# Substitutions in a minibinder against bacterial translation initiation factor IF-3

Target, translation initiation factor IF-3: MRRDVPQDSVRRNEQIRAREVRLIGAEGEQLGIISRNDAIALAKEKGLDLVEVAATADPPVCRVMDYGKYKYEQQKKKQEAKKRQTVVQIKEIKVRPKTDEHDYQTKLKHVRRFLEEGDRCKVTVFFRGREIVHKDRGLTILDRFVEDTKDLAKLDQEARAEGRTLQMMLAPIPKK

Starting binder: GNPNIIILIISEEDDKRYYRFYDSNDNLIEESIADLKYDGTITIKFEYDGKTYYAIVKKGRIIDFYSQ

Predicted complex (target, then binder):
Amino acid sequence: MRRDVPQDSVRRNEQIRAREVRLIGAEGEQLGIISRNDAIALAKEKGLDLVEVAATADPPVCRVMDYGKYKYEQQKKKQEAKKRQTVVQIKEIKVRPKTDEHDYQTKLKHVRRFLEEGDRCKVTVFFRGREIVHKDRGLTILDRFVEDTKDLAKLDQEARAEGRTLQMMLAPIPKK
Amino acid sequence: GNPNIIILIISEEDDKRYYRFYDSNDNLIEESIADLKYDGTITIKFEYDGKTYYAIVKKGRIIDFYSQ
């Protein structure tokens, strides 16, 4: 383990480890090298924080500032570097070729909920061992899902075999 | 298909929720697993095609998806 400290963590006030610091005042004034404790006291007199802005310097450079404002501005810069991306979200429901009525109705309830929420739903029949000889039963189940969701969805991709599965895609009918 | 499209498939099995990211060629890029009862926010970070992606998900829904 060890420690997973966010990259944007900055030491402030009592978190600063150096005994002496090069102090920069709130208005940018250079106040020289003073003890950490004296620098903290100066910041607190102004209702501000002592923030270590250059930890690798000797002595470290610290600045008197409003830490809450600083952190907000750093987070804002980080958000402005974000580049939004497109992603296709799909909900998947897996069923077996020998699904009993109770299990079918449970799965159908989930498929209908996903479609009502506006999600595309992938329904996958998964075959294990000898079950693969029962592809016709898998197709029958998928046809049943189509019929039982036709009020909420259209068949976006017809059933197709992929490996040991049969898969189809249901797309929700737009409400607006 | 289009090699720049990322597909997120969300499934629920055995009290777990699976978030699986695929490229358009059906190659699995990343998988994250959460307890089905967990209702907090999850950040999923992964590398793909020279970019770092972040997906913010909650309760089986993607909230935000971006690269940096």

The structures and binding effects described here, however plausible, are computed rather than measured.

## Trial 1: Ile5Thr + Gly60Glu

The binder substitutions Ile5Thr + Gly60Glu are predicted to weaken binding greatly, so the starting design remains the parent. Both sit in loops, where Ile5 grazes target Val88 and the Gly60 backbone hydrogen-bonds to target Lys91. The variant cannot be placed reliably. Glycine may allow a turn that glutamate strains, but neither substitution is tested alone.

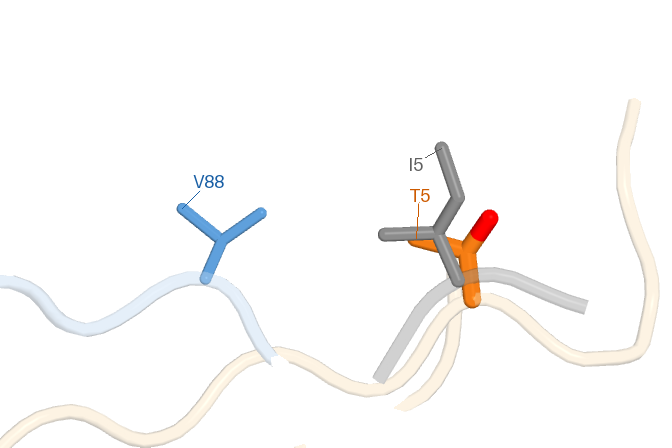
Ile5Thr near target Val88, overlaid on the parent's pose, with the old side chain gray, the new one orange and the target blue. Dashes in these pictures mark polar contacts in a single prediction; only those that persist from model to model count as bonds in the text.

## Trial 2: Glu12Ala + Ser67His

Glu12Ala + Ser67His ranks far lower than the parent. Glu12, on binder strand 1, only brushes target Arg113 and Phe114, while Ser67, on strand 6, pairs its backbone with target Lys83 and hydrogen-bonds to target Gln85. No trustworthy complex emerges, possibly because histidine is too bulky for the serine's place.

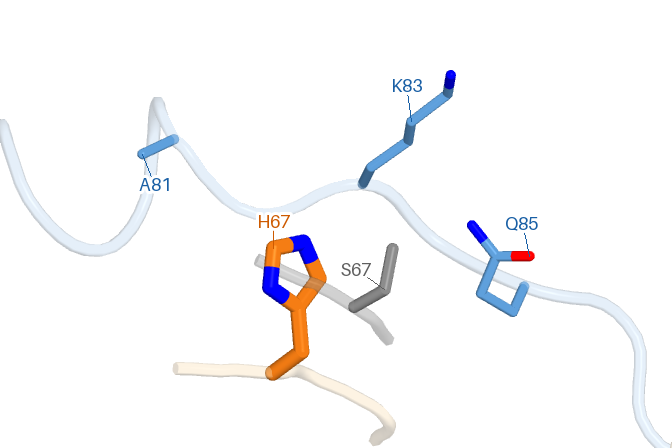
Ser67His overlaid on the parent's pose, with target Ala81, Lys83 and Gln85.

## Trial 3: Glu12Asp + Tyr66Phe

Glu12Asp + Tyr66Phe is disfavored by the calculation. Asp12 makes no lasting contact, and Phe66 rests against target Lys82 as the tyrosine does. Binder Gln68 loses its packing on that lysine, but binder Asp64 gains a salt bridge to it, and binder Ser11 gains a hydrogen bond to target Glu92. These mixed changes do not explain the result.

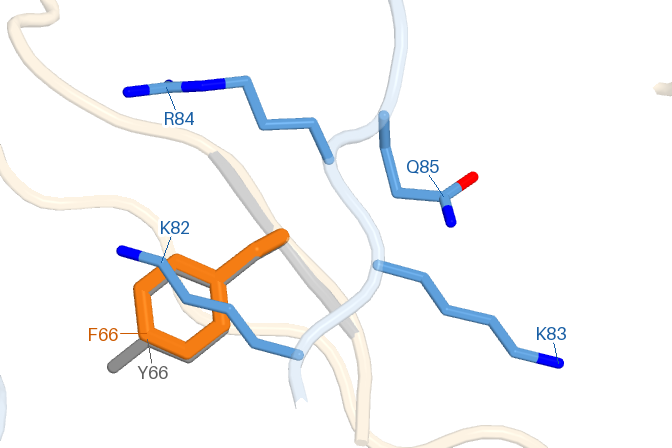
Tyr66Phe with target Lys82 through Gln85, the parent overlaid on the variant's pose.

## Trial 4: Ile6Phe + Tyr66Met

The predicted effect of Ile6Phe + Tyr66Met is strongly negative. On strand 1, Phe6 keeps the backbone bond to target Val88 and adds another to Thr86, but Met66 leaves target Lys82. The binder shifts, breaking its Asp64 salt bridge to target Arg84 and its Phe65 backbone bond to target Gln85. The gain on strand 1 apparently cannot offset a loosened strand 6.

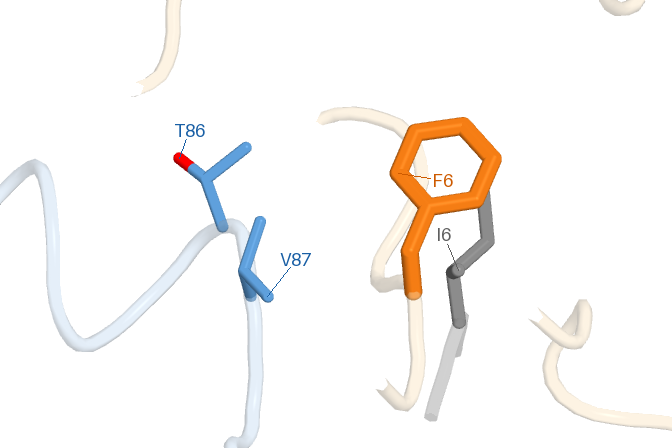
Ile6Phe beside target Thr86 and Val87.

## Trial 5: Ile9Arg + Ser67Ala

Ile9Arg + Ser67Ala is predicted to weaken binding. Ile9 lies against target Glu92, whereas Arg9 brings a positive charge close to target Lys122. Ala67 keeps the backbone pairing but, lacking a hydroxyl, loses the hydrogen bond to target Gln85. Repulsion and the missing bond could both contribute.

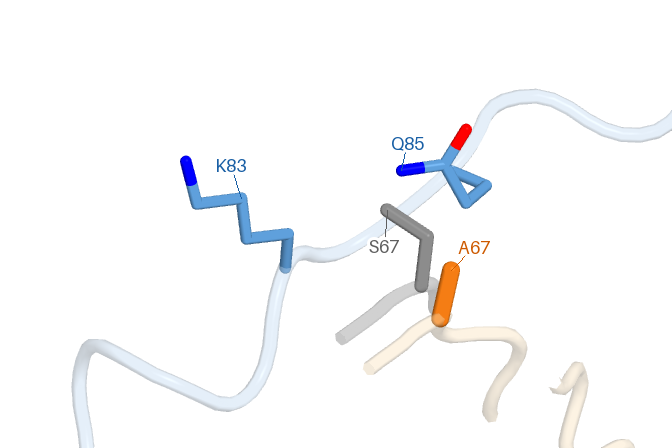
Ser67Ala with target Lys83 and Gln85.

## Trial 6: Asp64Ala + Ser67Val

The calculation strongly disfavors Asp64Ala + Ser67Val and finds no dependable binding mode. Strand 6 gives up both the carboxylate that pairs with target Arg84 and the hydroxyl that bonds to target Gln85. Nonpolar replacements seem poorly suited to this polar target loop.

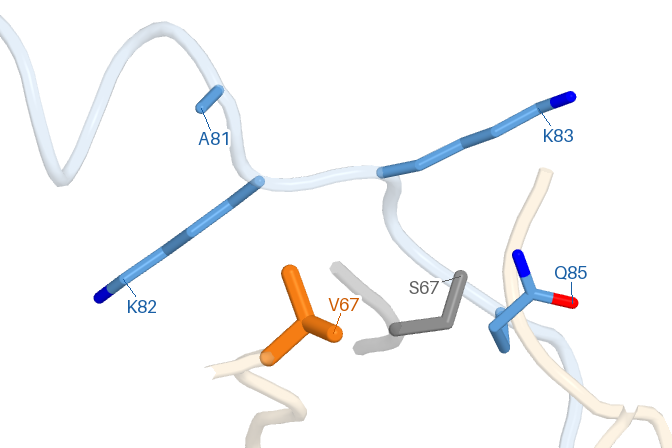
Ser67Val overlaid on the parent's pose, with target Ala81, Lys82, Lys83 and Gln85.

## Trial 7: Ile10Leu + Glu13Leu

With Ile10Leu + Glu13Leu, the design ranks far lower, and its position on the target is uncertain. In the parent's strand 1, Ile10 nestles against target Gln89 and Lys91, and Glu13 forms a salt bridge with target Lys94. Leucine cannot make that bridge and lacks isoleucine's strand-favoring beta branch, so either loss may matter.

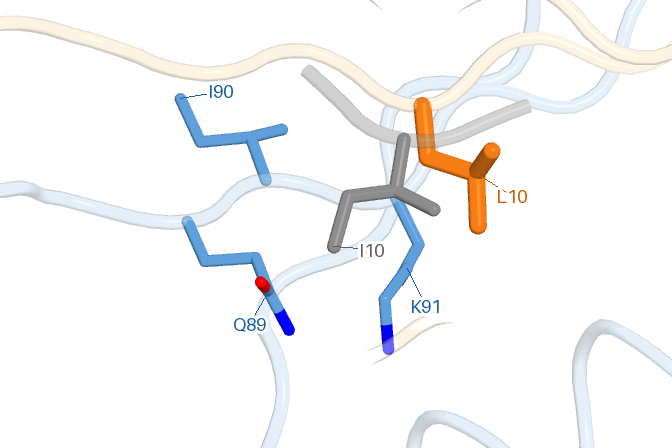
Ile10Leu beside target Gln89, Ile90 and Lys91.

## Trial 8: Asp64Phe + Ser67Leu

Asp64Phe + Ser67Leu is predicted to weaken binding sharply. Neither new residue holds a contact, so their bonds to target Lys83, Arg84 and Gln85 disappear. The binder moves, and its Phe65 and Tyr66 lose contacts too. As in trial 6, hydrophobic replacements appear unable to anchor this end of strand 6.

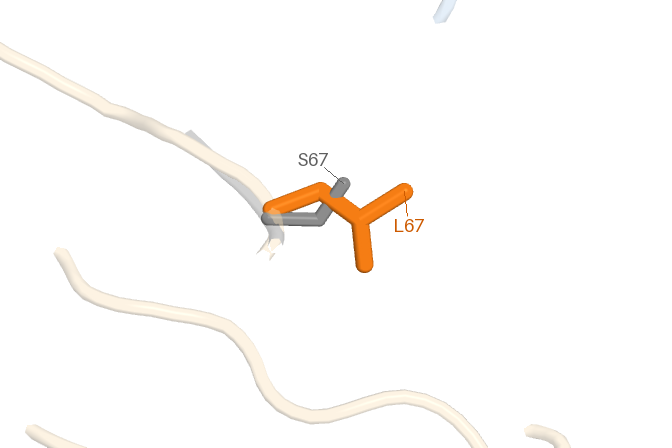
Ser67Leu, the parent overlaid on the variant's pose, with no target residue in drawing range.

## Trial 9: Ile9Val + Ile10Phe

Ile9Val + Ile10Phe ranks lower than the parent. Val9 touches target Ile90 instead of Glu92, while Phe10 keeps the isoleucine's contacts. Binder Ile62 loses its packing against target Val87 and its backbone hydrogen bond to target Gln89, perhaps because the new ring crowds that region.

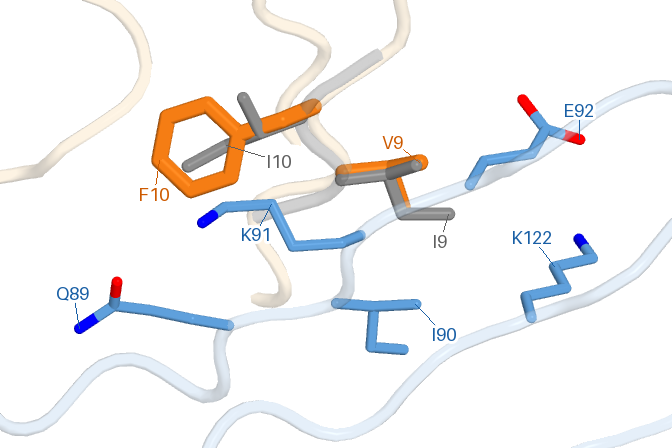
Ile9Val and Ile10Phe with target Gln89 through Glu92 and Lys122.

## Trial 10: Ile6Glu + Leu8Gly

For Ile6Glu + Leu8Gly, the predicted effect is negative. Backbone pairing with target Val88 and Ile90 survives, but binder Ile10, Tyr53 and Phe65 stop touching target Gln89, Gln85 and Thr86, respectively. Glycine is a poor strand former, and its flexibility may loosen the surrounding fit.

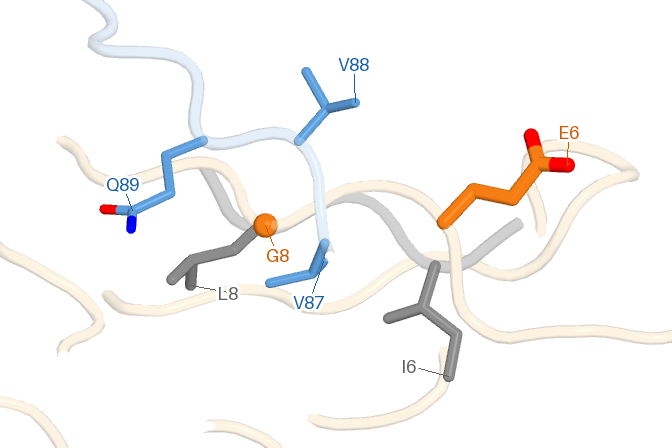
Ile6Glu and Leu8Gly along target Val87, Val88 and Gln89.

## Trial 11: Leu8Gly + Asp26Asn

Leu8Gly + Asp26Asn is heavily disfavored by the calculation. Gly8 again keeps its backbone bonds, and Asn26, in a binder loop, removes a negative charge near target Glu162. Binder Ile6 and Tyr38 even gain contacts. None of this accounts for the drop, though a destabilized strand 1 would fit both glycine trials.

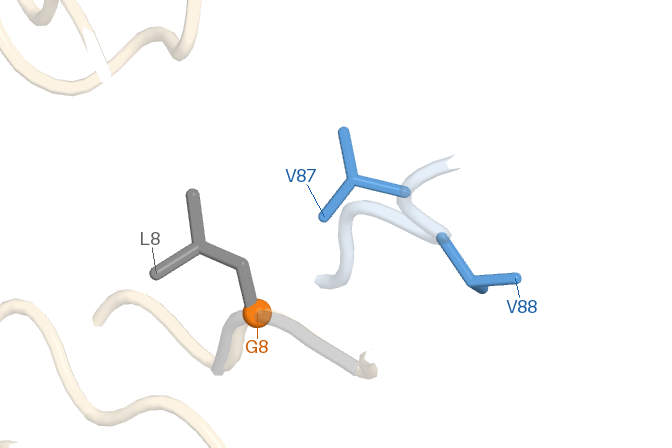
Leu8Gly with target Val87 and Val88, the parent overlaid on the variant's pose.

## Trial 12: Ile10Gln + Phe65Tyr

Ile10Gln + Phe65Tyr ranks far lower, leaving the starting design as the parent. Gln10 no longer rests on target Gln89. Tyr65 still hydrogen-bonds to target Gln85, but loses the backbone pairing there and the contact with target Thr86. The binder shifts, losing its Gly60 bond to target Lys91 and its Asp64 bridge to target Arg84, which plausibly adds to the cost.

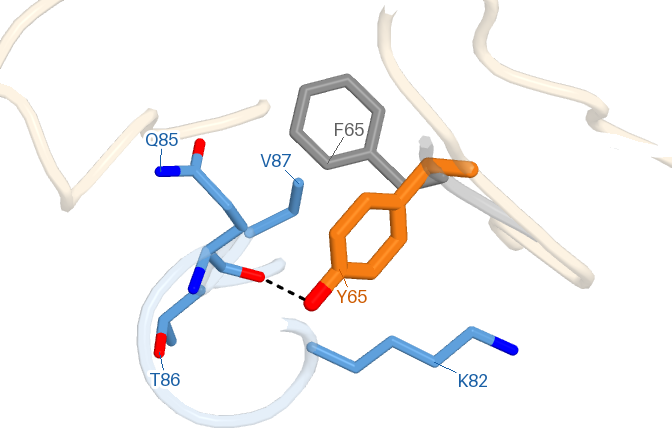
Phe65Tyr with target Lys82, Gln85, Thr86 and Val87, the parent overlaid on the variant's pose.

## Trial 13: Glu12Leu + Ile62Val

Glu12Leu + Ile62Val is predicted to strengthen binding and becomes the parent. Where the glutamate hardly engages, Leu12 settles against target Ile93, His110 and Phe114 and adds a backbone bond to target Glu92. Binder Ser11 also gains a hydrogen bond to that glutamate. On strand 6, the smaller Val62 still touches target Gln89, but loses its hydrogen bond there and its contact with target Val87. Leucine covering a largely hydrophobic patch is a plausible explanation, although the pair's effects are not separated.

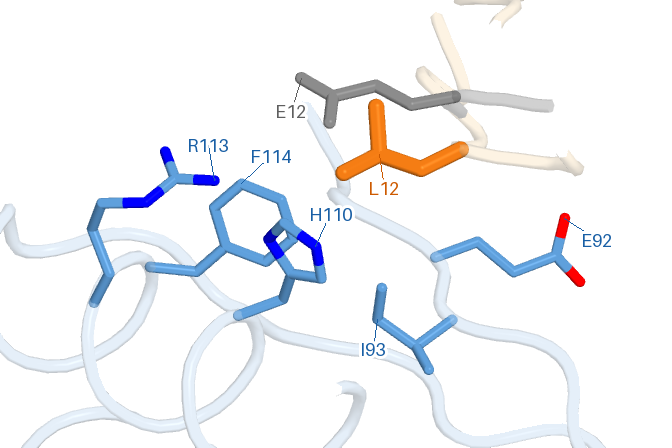
Glu12Leu among target Glu92, Ile93, His110, Arg113 and Phe114.

## Trial 14: Lys45Pro + Asp64Glu

Against the new parent, Lys45Pro + Asp64Glu has a negative predicted effect. Glu64 keeps the charge but loses the bridge to target Arg84, and binder Phe65 and Ser67 lose their backbone pairing with the target. Binder position 45 has no stable target contact, yet proline could distort strand 4, so the longer acid may not be the cause.

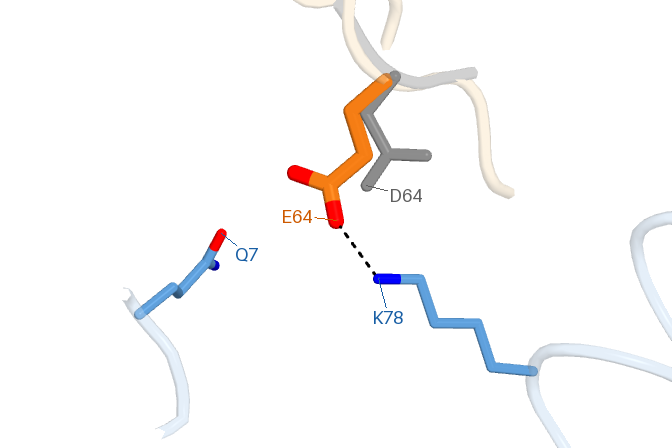
Asp64Glu with target Gln7 and Lys78, the parent overlaid on the variant's pose.

## Trial 15: Leu8Val + Ser11Thr

Leu8Val + Ser11Thr is favored by the calculation and is carried forward. Val8 retains the backbone bonds and adds packing against target Val87 and Gln89. Thr11 keeps the hydrogen bond to target Glu92 and also reaches target Lys94, while binder Val62 recovers its bond to target Gln89. Both new residues are beta-branched, so they may steady strand 1 as well as improve its fit.

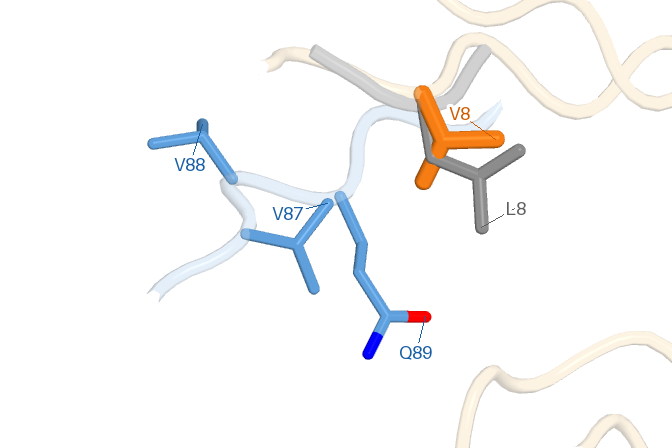
Leu8Val beside target Val87, Val88 and Gln89.

## Trial 16: Ile10Phe + Val62Ile

Ile10Phe + Val62Ile ranks far lower than the parent and is not kept. Phe10 adds a contact with target Phe114, Ile62 matches the valine's contacts, and binder Phe65 loses touch with target Thr86. Such modest changes do not explain so large a drop, though Phe10 is also part of the disfavored pair in trial 9.

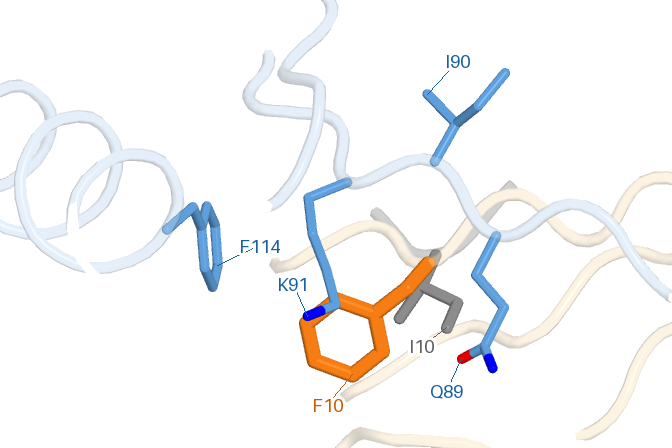
Ile10Phe with target Gln89, Ile90, Lys91 and Phe114.

## The resulting design

The best design comes from trial 15. It carries Leu8Val + Ser11Thr + Glu12Leu + Ile62Val, ranks higher than the start and has a confidently predicted interface.

Final binder: GNPNIIIVIITLEDDKRYYRFYDSNDNLIEESIADLKYDGTITIKFEYDGKTYYAIVKKGRVIDFYSQ

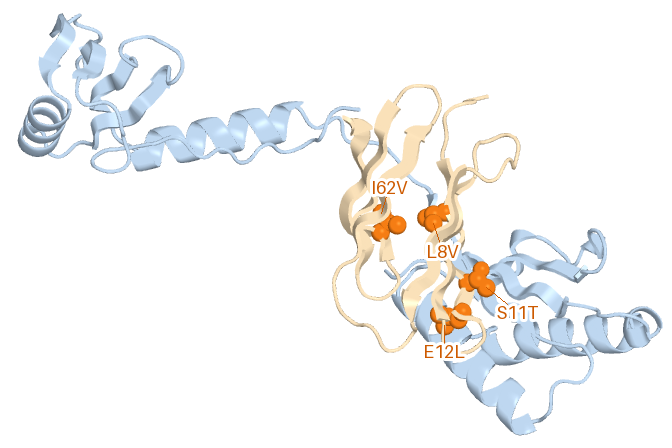
The whole final complex, with the target pale blue, the binder pale orange and the substituted side chains as orange spheres.

## What this target wants from a binder

The predictions favor a binder whose strand 1 pairs with the backbone of target Val88 through Glu92, with beta-branched side chains at binder positions 8 to 11, including a hydroxyl at 11 for target Glu92. They also favor leucine at binder position 12, against target Ile93, His110 and Phe114, and an acid at 13 facing target Lys94.

On strand 6, the preferred binder has a compact Val62 against target Gln89 and a short, acidic Asp64 for target Arg84. Its aromatic Phe65 and Tyr66 lie along the target loop from Lys82 to Val87, and its small, polar Ser67 bonds to target Gln85.

The calculations argue against glycine at binder position 8, a positive charge at 9, replacing Ile10 or Gly60, and bulky or nonpolar residues at 64 and 67. Because every substitution is tested in a pair, these single-position preferences remain inferences.